The starting design is an 85-residue minibinder directed at an Asp23/Gls24 family envelope stress response protein from Lachnospiraceae. All structures and outcomes described here are computed, and none has been measured.

Target sequence: MDTIKIANEVVAVIAALAAMEVDGVKSMAGNITNEMIQKLSKKSLSKGVRVDVNEGRVSVVLMLNIDYNASIPKVSENVQNRVKNAIESMTDLCVLEVVVKVAGVSVA

Starting design: SIEEKVLLTLIEFIIELPNRDGKASGTIVEQFEQILPPNVVKVFKEIIKDPSISKKKIAKALKKLSKKDRKILLRPLVKYLIKEN

Modelled complex:
């Protein structure tokens, strides 16, 4: 019942932290920091990550700010792989898709 | 180190659950005592007994465990929070 919403929050934390580890990712949309991710702030995280967990299956949408000198296609692919690997290694869930949306390009 | 950040975050979340919904820590301890090594459970119990424990103290307590033992704790904790009952 409410377990699905708790699962969404757990997966969102894993996805956000994994995405932040990828070279070329500056921040999550809404200037979300690692500290904000670790506080499980539902309101802040919803600006940068959306998660749907249903019957052991996961779909993730990430909104990221990318460094201006990074290759968006390459960074996006690396994020998709890193996030999928992190979720599947830490949970028994199956990741159906990871969608990366570029919210902005950071010049600084 | 992502595993360590996730572990710390989820432990803080477990500690806060009683403040939200009332009862969480007693049930998880009973389950963990049945499936986890005694040294891992001992550290986990030390952390959750103090609902006002700081993030720094949680991280310090977790460092009492080896990297292998922290991984042993992480997976059941994640499964407990995600379970589809």
């Amino acid at each position: 019942m409410d377990t699905i919403k708790i699962a969404n929050e757990v997966v969102a934390v894993i996805a956000a932290l994994a995405a932040m580890e990828v070279d070329g990712v500056k921040s999550m949309a809404g200037n979300i920091t690692n500290e904000m991710i670790q506080k499980l702030s539902k309101k802040s995280l919803s600006k940068g990550v959306r998660v749907d967990v249903n019957e052991g299956r996961v779909s993730v949408v990430l909104m990221l700010n990318i460094d201006y000198n990074a290759s968006i296609p390459k960074v996006s692919e690396n994020v998709q792989n890193r996030v999928k690997n992190a979720i599947e290694s830490m949970t028994d869930l199956c990741v159906l898709e990871v969608v990366v949306k570029v919210a902005g390009v950071s010049v600084a | 180190s992502i595993e360590e950040k996730v572990l710390l975050t989820l432990i803080e979340f477990i500690i806060e659950l009683p403040n939200r919904d009332g009862k969480a820590s007693g049930t998880i301890v009973e389950q963990f005592e049945q499936i986890l090594p005694p040294n891992v459970v001992k550290v986990f119990k030390e952390i959750i007994k103090d609902p006002s424990i700081s993030k720094k103290k949680i991280a310090k307590a977790l460092k009492k465990l080896s990297k292998k033992d922290r991984k042993i704790l992480l997976r059941p904790l994640v499964k407990y929070l995600i379970k589809e009952n």

The binder rests on the target through helices 1 and 5. On helix 1, Ile2, Val6, Thr9 and Leu10 cover a hydrophobic strip formed by target Val10, Val13, Ile14, Leu17, Ala18 and Met90. Binder Phe13 reaches target Ile6 and Leu40, and binder Lys5 forms a salt bridge with target Glu21.

On helix 5, Leu74, Val78, Leu81 and Ile82 span a surface running from target Met90 and Thr91 to Ile6, Ala7 and Val10. Binder Arg75 hydrogen-bonds to the backbone of target Ser89 and Thr91, and both it and binder Lys79 pair with target Asp92.

Each trial adds several mutations to the best design so far, called the reference, and is judged against it. No mutation is tested alone, so explanations are inferences.

## Trial 1

I2M, E12D, R75E and K83L are together predicted to be strongly deleterious. Binder Met2 keeps the contacts of Ile2 and adds target Glu21, while positions 12 and 83 remain peripheral. The likeliest cause is R75E, which removes the backbone hydrogen bonds and the salt bridge, and puts a negative charge near target Asp92. The starting design remains the reference.

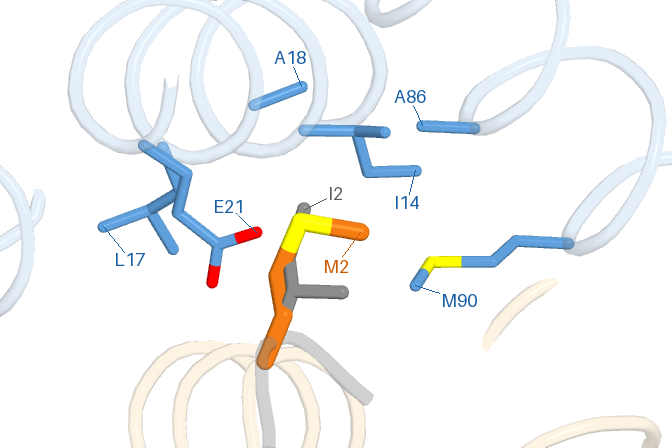
I2M is shown with the old side chain in gray, the new one in orange and target residues, including Leu17, Ala18 and Met90, in blue. Here and below, any dashes link polar atoms that lie close in one sampled model; the description keeps to bonds found in a majority of the models.

## Trial 2

The combination of I2L, L8F, L81E and K83V is predicted to be deleterious. Binder Leu2 preserves the packing at its position, and residues 8 and 83 make little contact. Glu81, however, gives up target Ile6 and Val10 for Thr3, plausibly because a carboxylate suits that nonpolar patch poorly. The binder shifts, and its Arg75 loses its backbone hydrogen bonds.

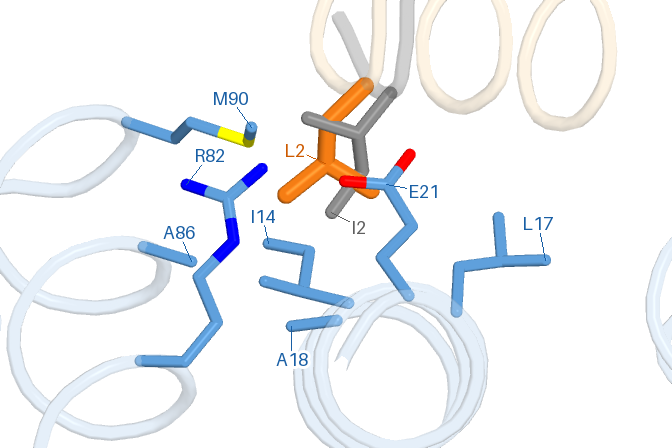
I2L is shown beside target Leu17, Ala18, Glu21 and Met90.

## Trial 3

L8M, K79R, L81I and I82L have a deleterious predicted effect. Binder Arg79 maintains the salt bridge to target Asp92, but packing thins at the end of helix 5. Ile81 only grazes target Ile6 and Val10, and Leu82 retains Ala7 while losing Val10, Thr91 and Leu93. Since leucine and isoleucine differ only in branching, side-chain shape appears to matter here.

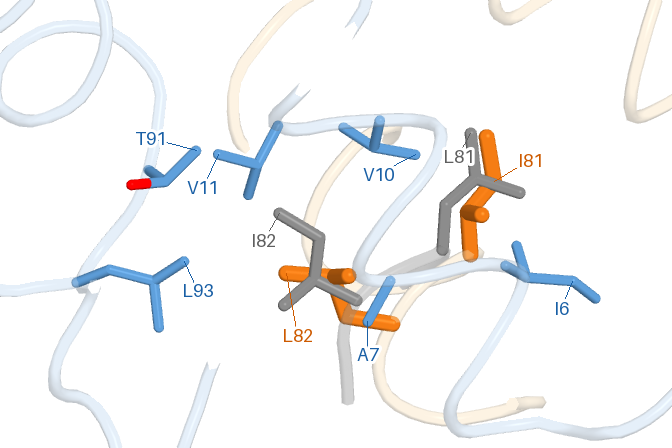
I82L and L81I are shown with target Ile6, Ala7, Val10, Thr91 and Leu93.

## Trial 4

With L74M, L81N and E84H, the prediction is strongly deleterious. Binder Met74 still meets target Met90, and His84 stays marginal. The shorter, polar Asn81 loses target Val10, as does its neighbour Ile82, which also leaves Thr91. Poorer coverage of this hydrophobic surface may explain the decline.

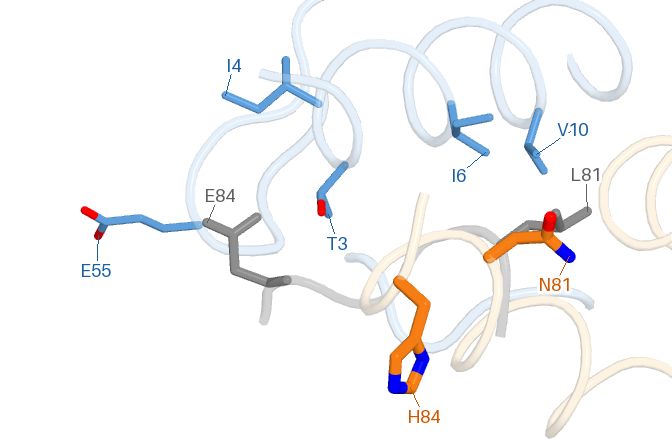
L81N and E84H are shown near target Thr3, Ile6 and Val10.

## Trial 5

Introducing L74K, V78Y and I82Y is predicted to be severely deleterious. No reliable binding arrangement emerges, so the new contacts cannot be read. The original residues lie against target Met90, Thr91 and the surface around Ala7, where a charge and two bulky rings are probably hard to accommodate.

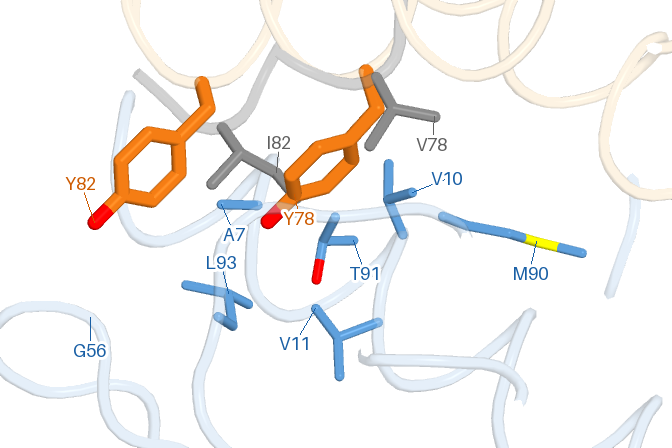
I82Y and V78Y are shown with target Ala7, Val10, Thr91 and Leu93.

## Trial 6

E12F, R75L and E84T are predicted to be deleterious. Binder Phe12 and Thr84 make no lasting contact. Leu75 reaches target Met90 but cannot reproduce the hydrogen bonds or salt bridge of arginine, and the added packing apparently fails to compensate.

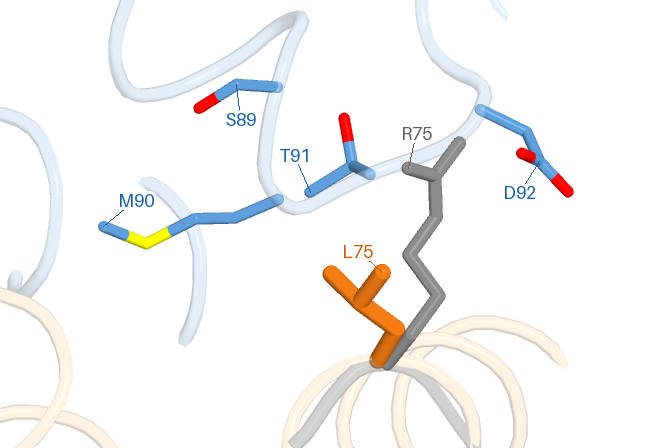
R75L is shown beside target Ser89, Met90, Thr91 and Asp92.

## Trial 7

The set V6L, L10I, K79L and I82R is predicted to be strongly deleterious, and the binder's placement becomes uncertain. It reshapes the residues facing target Ile14 and Val10, removes a charged partner of target Asp92, and puts arginine on the nonpolar surface around target Ala7. Any of these could contribute.

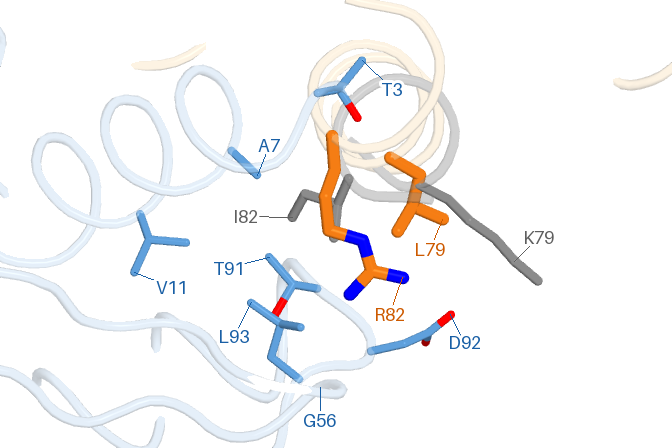
I82R and K79L are shown with target Ala7, Thr91, Asp92 and Leu93.

## Trial 8

I2L, T9V, E12Q and K71F are together predicted to be beneficial. Binder Lys71 has no persistent contact, whereas Phe71 lies against target Ser89 and Met90, extending the interface along helix 5. Val9 presents a fully nonpolar side chain to target Val13, Leu2 keeps the contacts of Ile2, and Gln12 stays clear of the target.

The new aromatic packing is a plausible source of the gain, which comes despite binder Leu81 losing target Ile6 and binder Ile82 losing target Val10. All four mutations carry forward into the new reference.

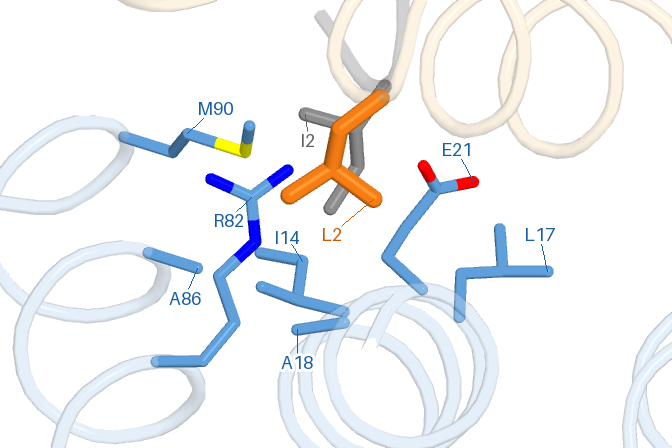
I2L is shown among target Ile14, Leu17, Ala18 and Met90.

## Trial 9

For V6F, E16W, L74Y and V78Q, the predicted effect is strongly deleterious. The complex is too uncertain to assign contacts. Binder Val6 and Leu74 both touch target Met90 in the reference, so two aromatic replacements may crowd that site. Gln78 also brings a polar group to a position facing target Val10 and Thr91.

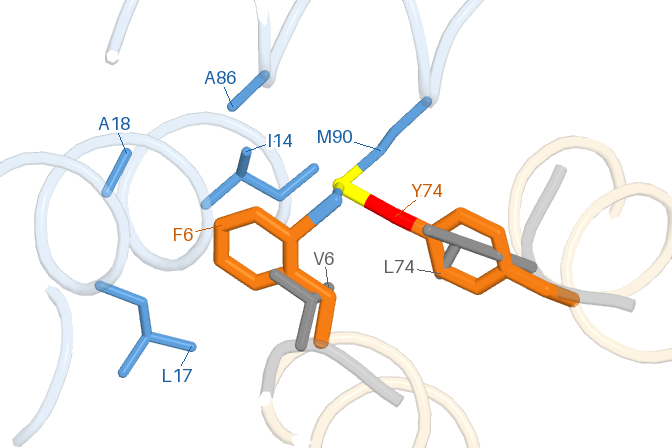
V6F and L74Y are shown with target Ile14, Leu17 and Met90.

## Trial 10

L17V, L74A and I82V are predicted to be markedly deleterious, leaving no dependable model of the complex. Binder residue 17 lies in a loop outside the interface. The other mutations shorten side chains that meet target Met90 and Ala7, which may leave those surfaces underpacked.

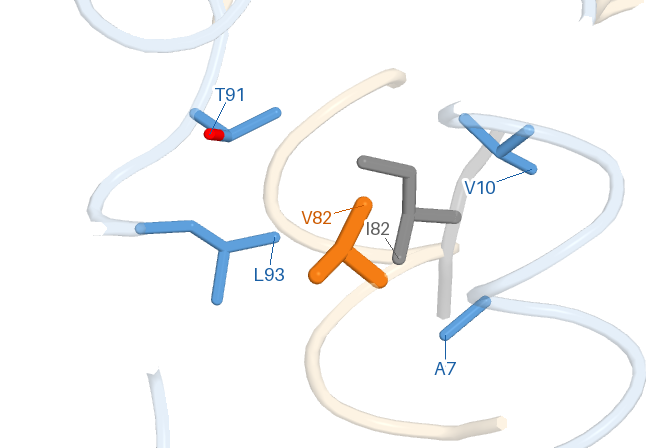
I82V is shown near target Ala7, Val10, Thr91 and Leu93.

## Trial 11

Combining K5Y, V6E and L74T gives a strongly deleterious prediction. Binder Tyr5 loses the salt bridge to target Glu21, Glu6 leaves target Ile14 and Met90 for Leu17, and Thr74 only brushes Met90. The binder moves, and its Leu2 and Phe71 also lose target Met90. The cluster around this methionine seems to tolerate polar side chains poorly.

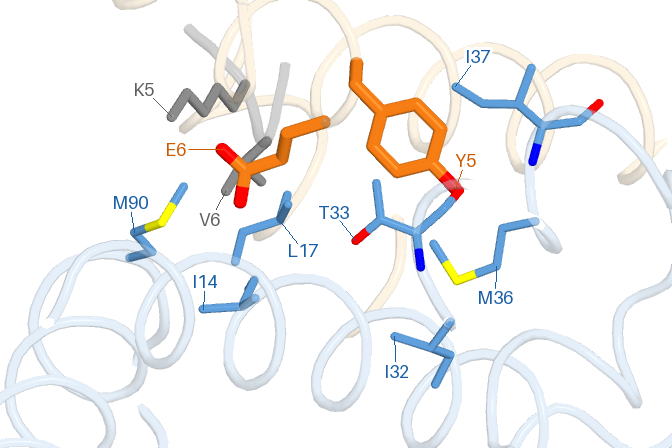
V6E and K5Y are shown with target Ile14, Leu17 and Met90.

## Trial 12

L2I, V9L and F71M are predicted to be deleterious. Binder Ile2 keeps its packing and adds a backbone hydrogen bond to target Glu21, while Leu9 extends to target Ile37 and Gln38. Met71, however, makes only glancing contact with target Ser89 and Met90, and binder Lys5 loses its salt bridge. The result is consistent with a useful role for the ring at position 71.

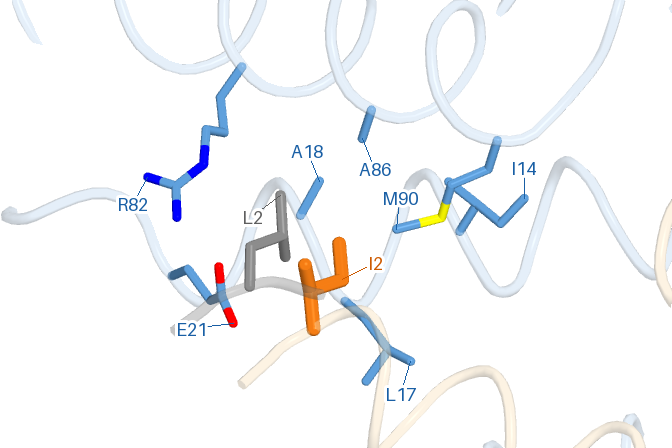
L2I is shown beside target Leu17, Ala18, Glu21 and Met90.

## Trial 13

E3T, V9E and L17V are predicted to be neutral. Binder positions 3 and 17 have little or no contact before or after. Glu9 still meets target Val13 and also reaches Leu45, suggesting that this position can accept a charged residue whose carbon chain supplies packing. The mutations are not retained.

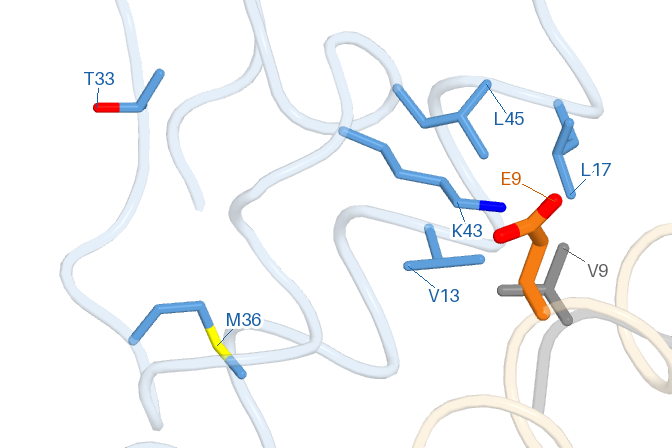
V9E is shown with target Val13, Lys43 and Leu45.

## Trial 14

Together, V6F, L17M, R20K and L81Q are predicted to be strongly deleterious. No convincing placement is found. Binder residues 17 and 20 are outside the reference interface, which directs suspicion to the bulky Phe6 at target Ile14 and Met90 and the polar Gln81 at target Val10.

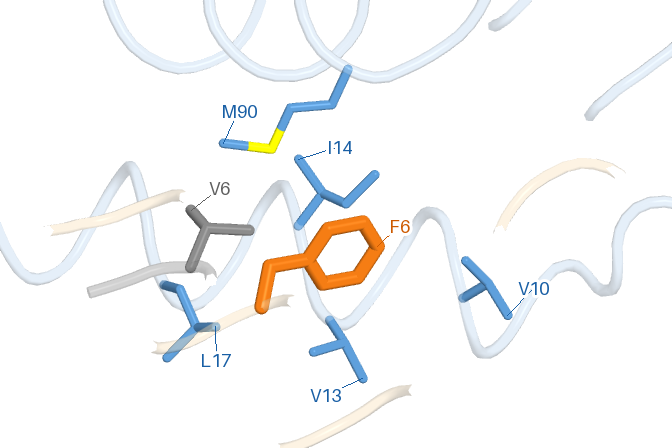
V6F is shown with target Val10, Ile14, Leu17 and Met90.

## Trial 15

F13M, K55S and E84L are predicted to be beneficial. Binder Phe13 only skims target Ile6 and Glu9 in the reference, whereas the flexible Met13 settles against Glu9 and Leu40. Leu84 turns a noncontacting loop position into a hydrophobic partner for target Ile6, and Ser55 makes no contact.

Binder Gln12 also gains a hydrogen bond to the backbone of target Gln38, although binder Arg75 loses its bond to target Thr91. Better packing at this end of the interface probably accounts for the gain. The three mutations join the reference.

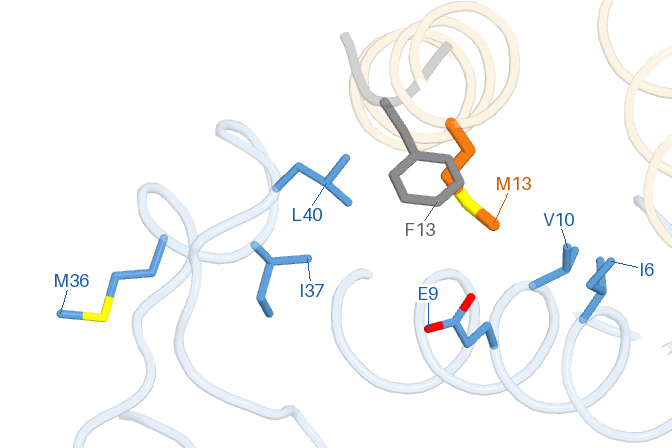
F13M is shown with target Ile6, Glu9 and Leu40.

## Trial 16

The predicted effect of M13V, V78I, L81F and N85L is strongly deleterious. Binder Val13 exchanges target Glu9 and Leu40 for Met36 and Ile37, while Ile78 moves from target Thr91 to Val10 and Met90. Phe81 adds target Met36, and Leu85 engages target Thr3. Meanwhile, binder Leu10 loses target Val10 and binder Gln12 loses its hydrogen bond, so the new contacts may come at the expense of helix 1.

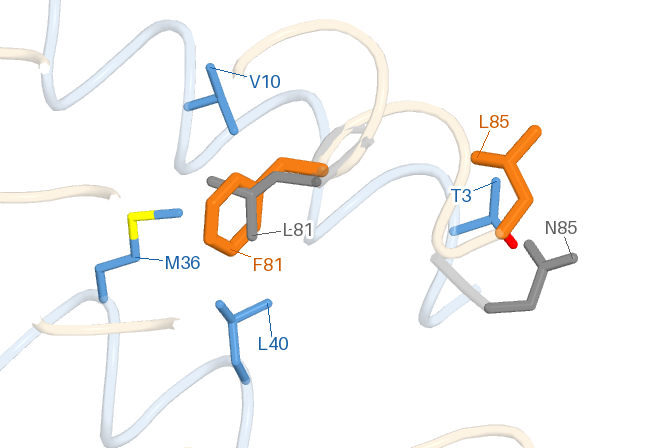
N85L and L81F are shown near target Thr3, Val10 and Met36, with the old binder superimposed on the new pose.

## Trial 17

E3R, K5Q, Q12N and K79H are predicted to be deleterious. Binder Arg3 remains marginal. Gln5 forfeits the salt bridge to target Glu21, His79 forfeits that to Asp92, and the shorter Asn12 no longer bonds to the backbone of target Gln38. These polar losses, along with binder Phe71 leaving target Met90, offer a reasonable explanation.

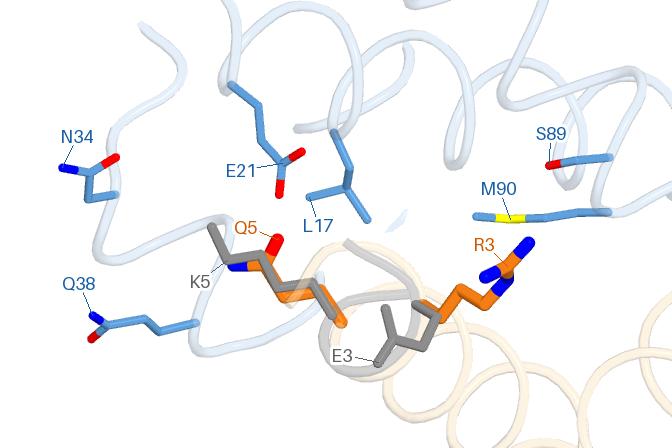
K5Q and E3R are shown with target Leu17, Glu21, Gln38 and Met90.

## Trial 18

L2K, E16D and L81N yield a severely deleterious prediction, with no trustworthy pose. Binder residue 16 makes no regular contact in the reference. Lys2 brings a charge to the site formed by target Leu17, Ala18 and Met90, and Asn81 replaces a nonpolar partner of target Val10, probably weakening both ends of the interface.

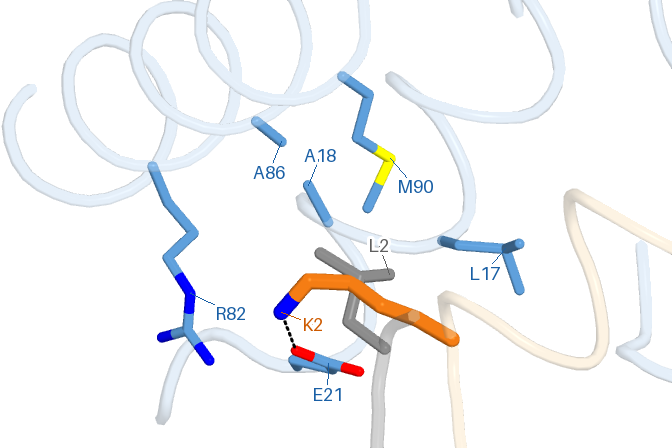
L2K is shown among target Leu17, Ala18, Glu21 and Met90.

## Trial 19

E3F, L10V, R75N and L81W are predicted to be strongly deleterious. Binder Phe3 gains packing against target Met90, and the shortened residue 10 still touches target Val10. However, Asn75 loses the links to target Ser89 and Asp92, and Trp81 leaves target Val10 for Ile4 and Ala7. Binder Lys5 and Gln12 lose their polar interactions too, suggesting a broadly disturbed fit.

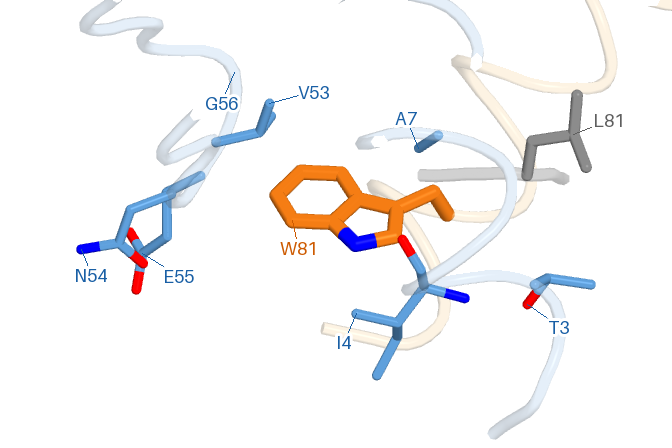
L81W is shown near target Thr3, Ile4 and Ala7, with the old binder superimposed on the new pose.

## Final design

The best design is that of trial 15, carrying I2L, T9V, E12Q, F13M, K55S, K71F and E84L. It is predicted to be far better than the starting design, and its interface is modelled with confidence.

Final sequence: SLEEKVLLVLIQMIIELPNRDGKASGTIVEQFEQILPPNVVKVFKEIIKDPSISSKKIAKALKKLSKKDRFILLRPLVKYLIKLN

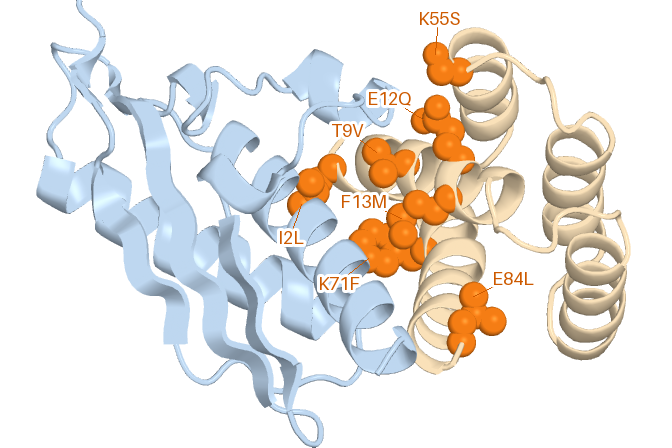
The final complex is shown with the target in pale blue, the binder in pale orange and the side chains that differ from the start as orange spheres.

## What the target favors

The predictions favor a closely fitted aliphatic core. Binder Leu2, Val6 and Leu74 surround target Met90, with Leu2 also covering Leu17 and Ala18, and Val6 covering Ile14. Binder Leu10 and Leu81 cover target Val10, while Val78 and Ile82 meet target Thr91 and Ala7. Every trial altering binder position 6, 10, 74, 78, 81 or 82 fares worse, even with conservative replacements, though always alongside other mutations.

At the margins, the predictions favor positive side chains: binder Lys5 for target Glu21, and binder Arg75 and Lys79 for target Asp92. Arginine at 75 and glutamine at 12 also reach the target backbone. The gains accompany added nonpolar packing at the edges, with binder Phe71 on target Met90, Met13 on Glu9 and Leu40, and Leu84 on Ile6. Binder position 9 appears to accept either valine or glutamate.

The changes to avoid are polar, charged or aromatic residues in the core, shortened core side chains, and removal of the positive residues that pair with target Glu21 and Asp92.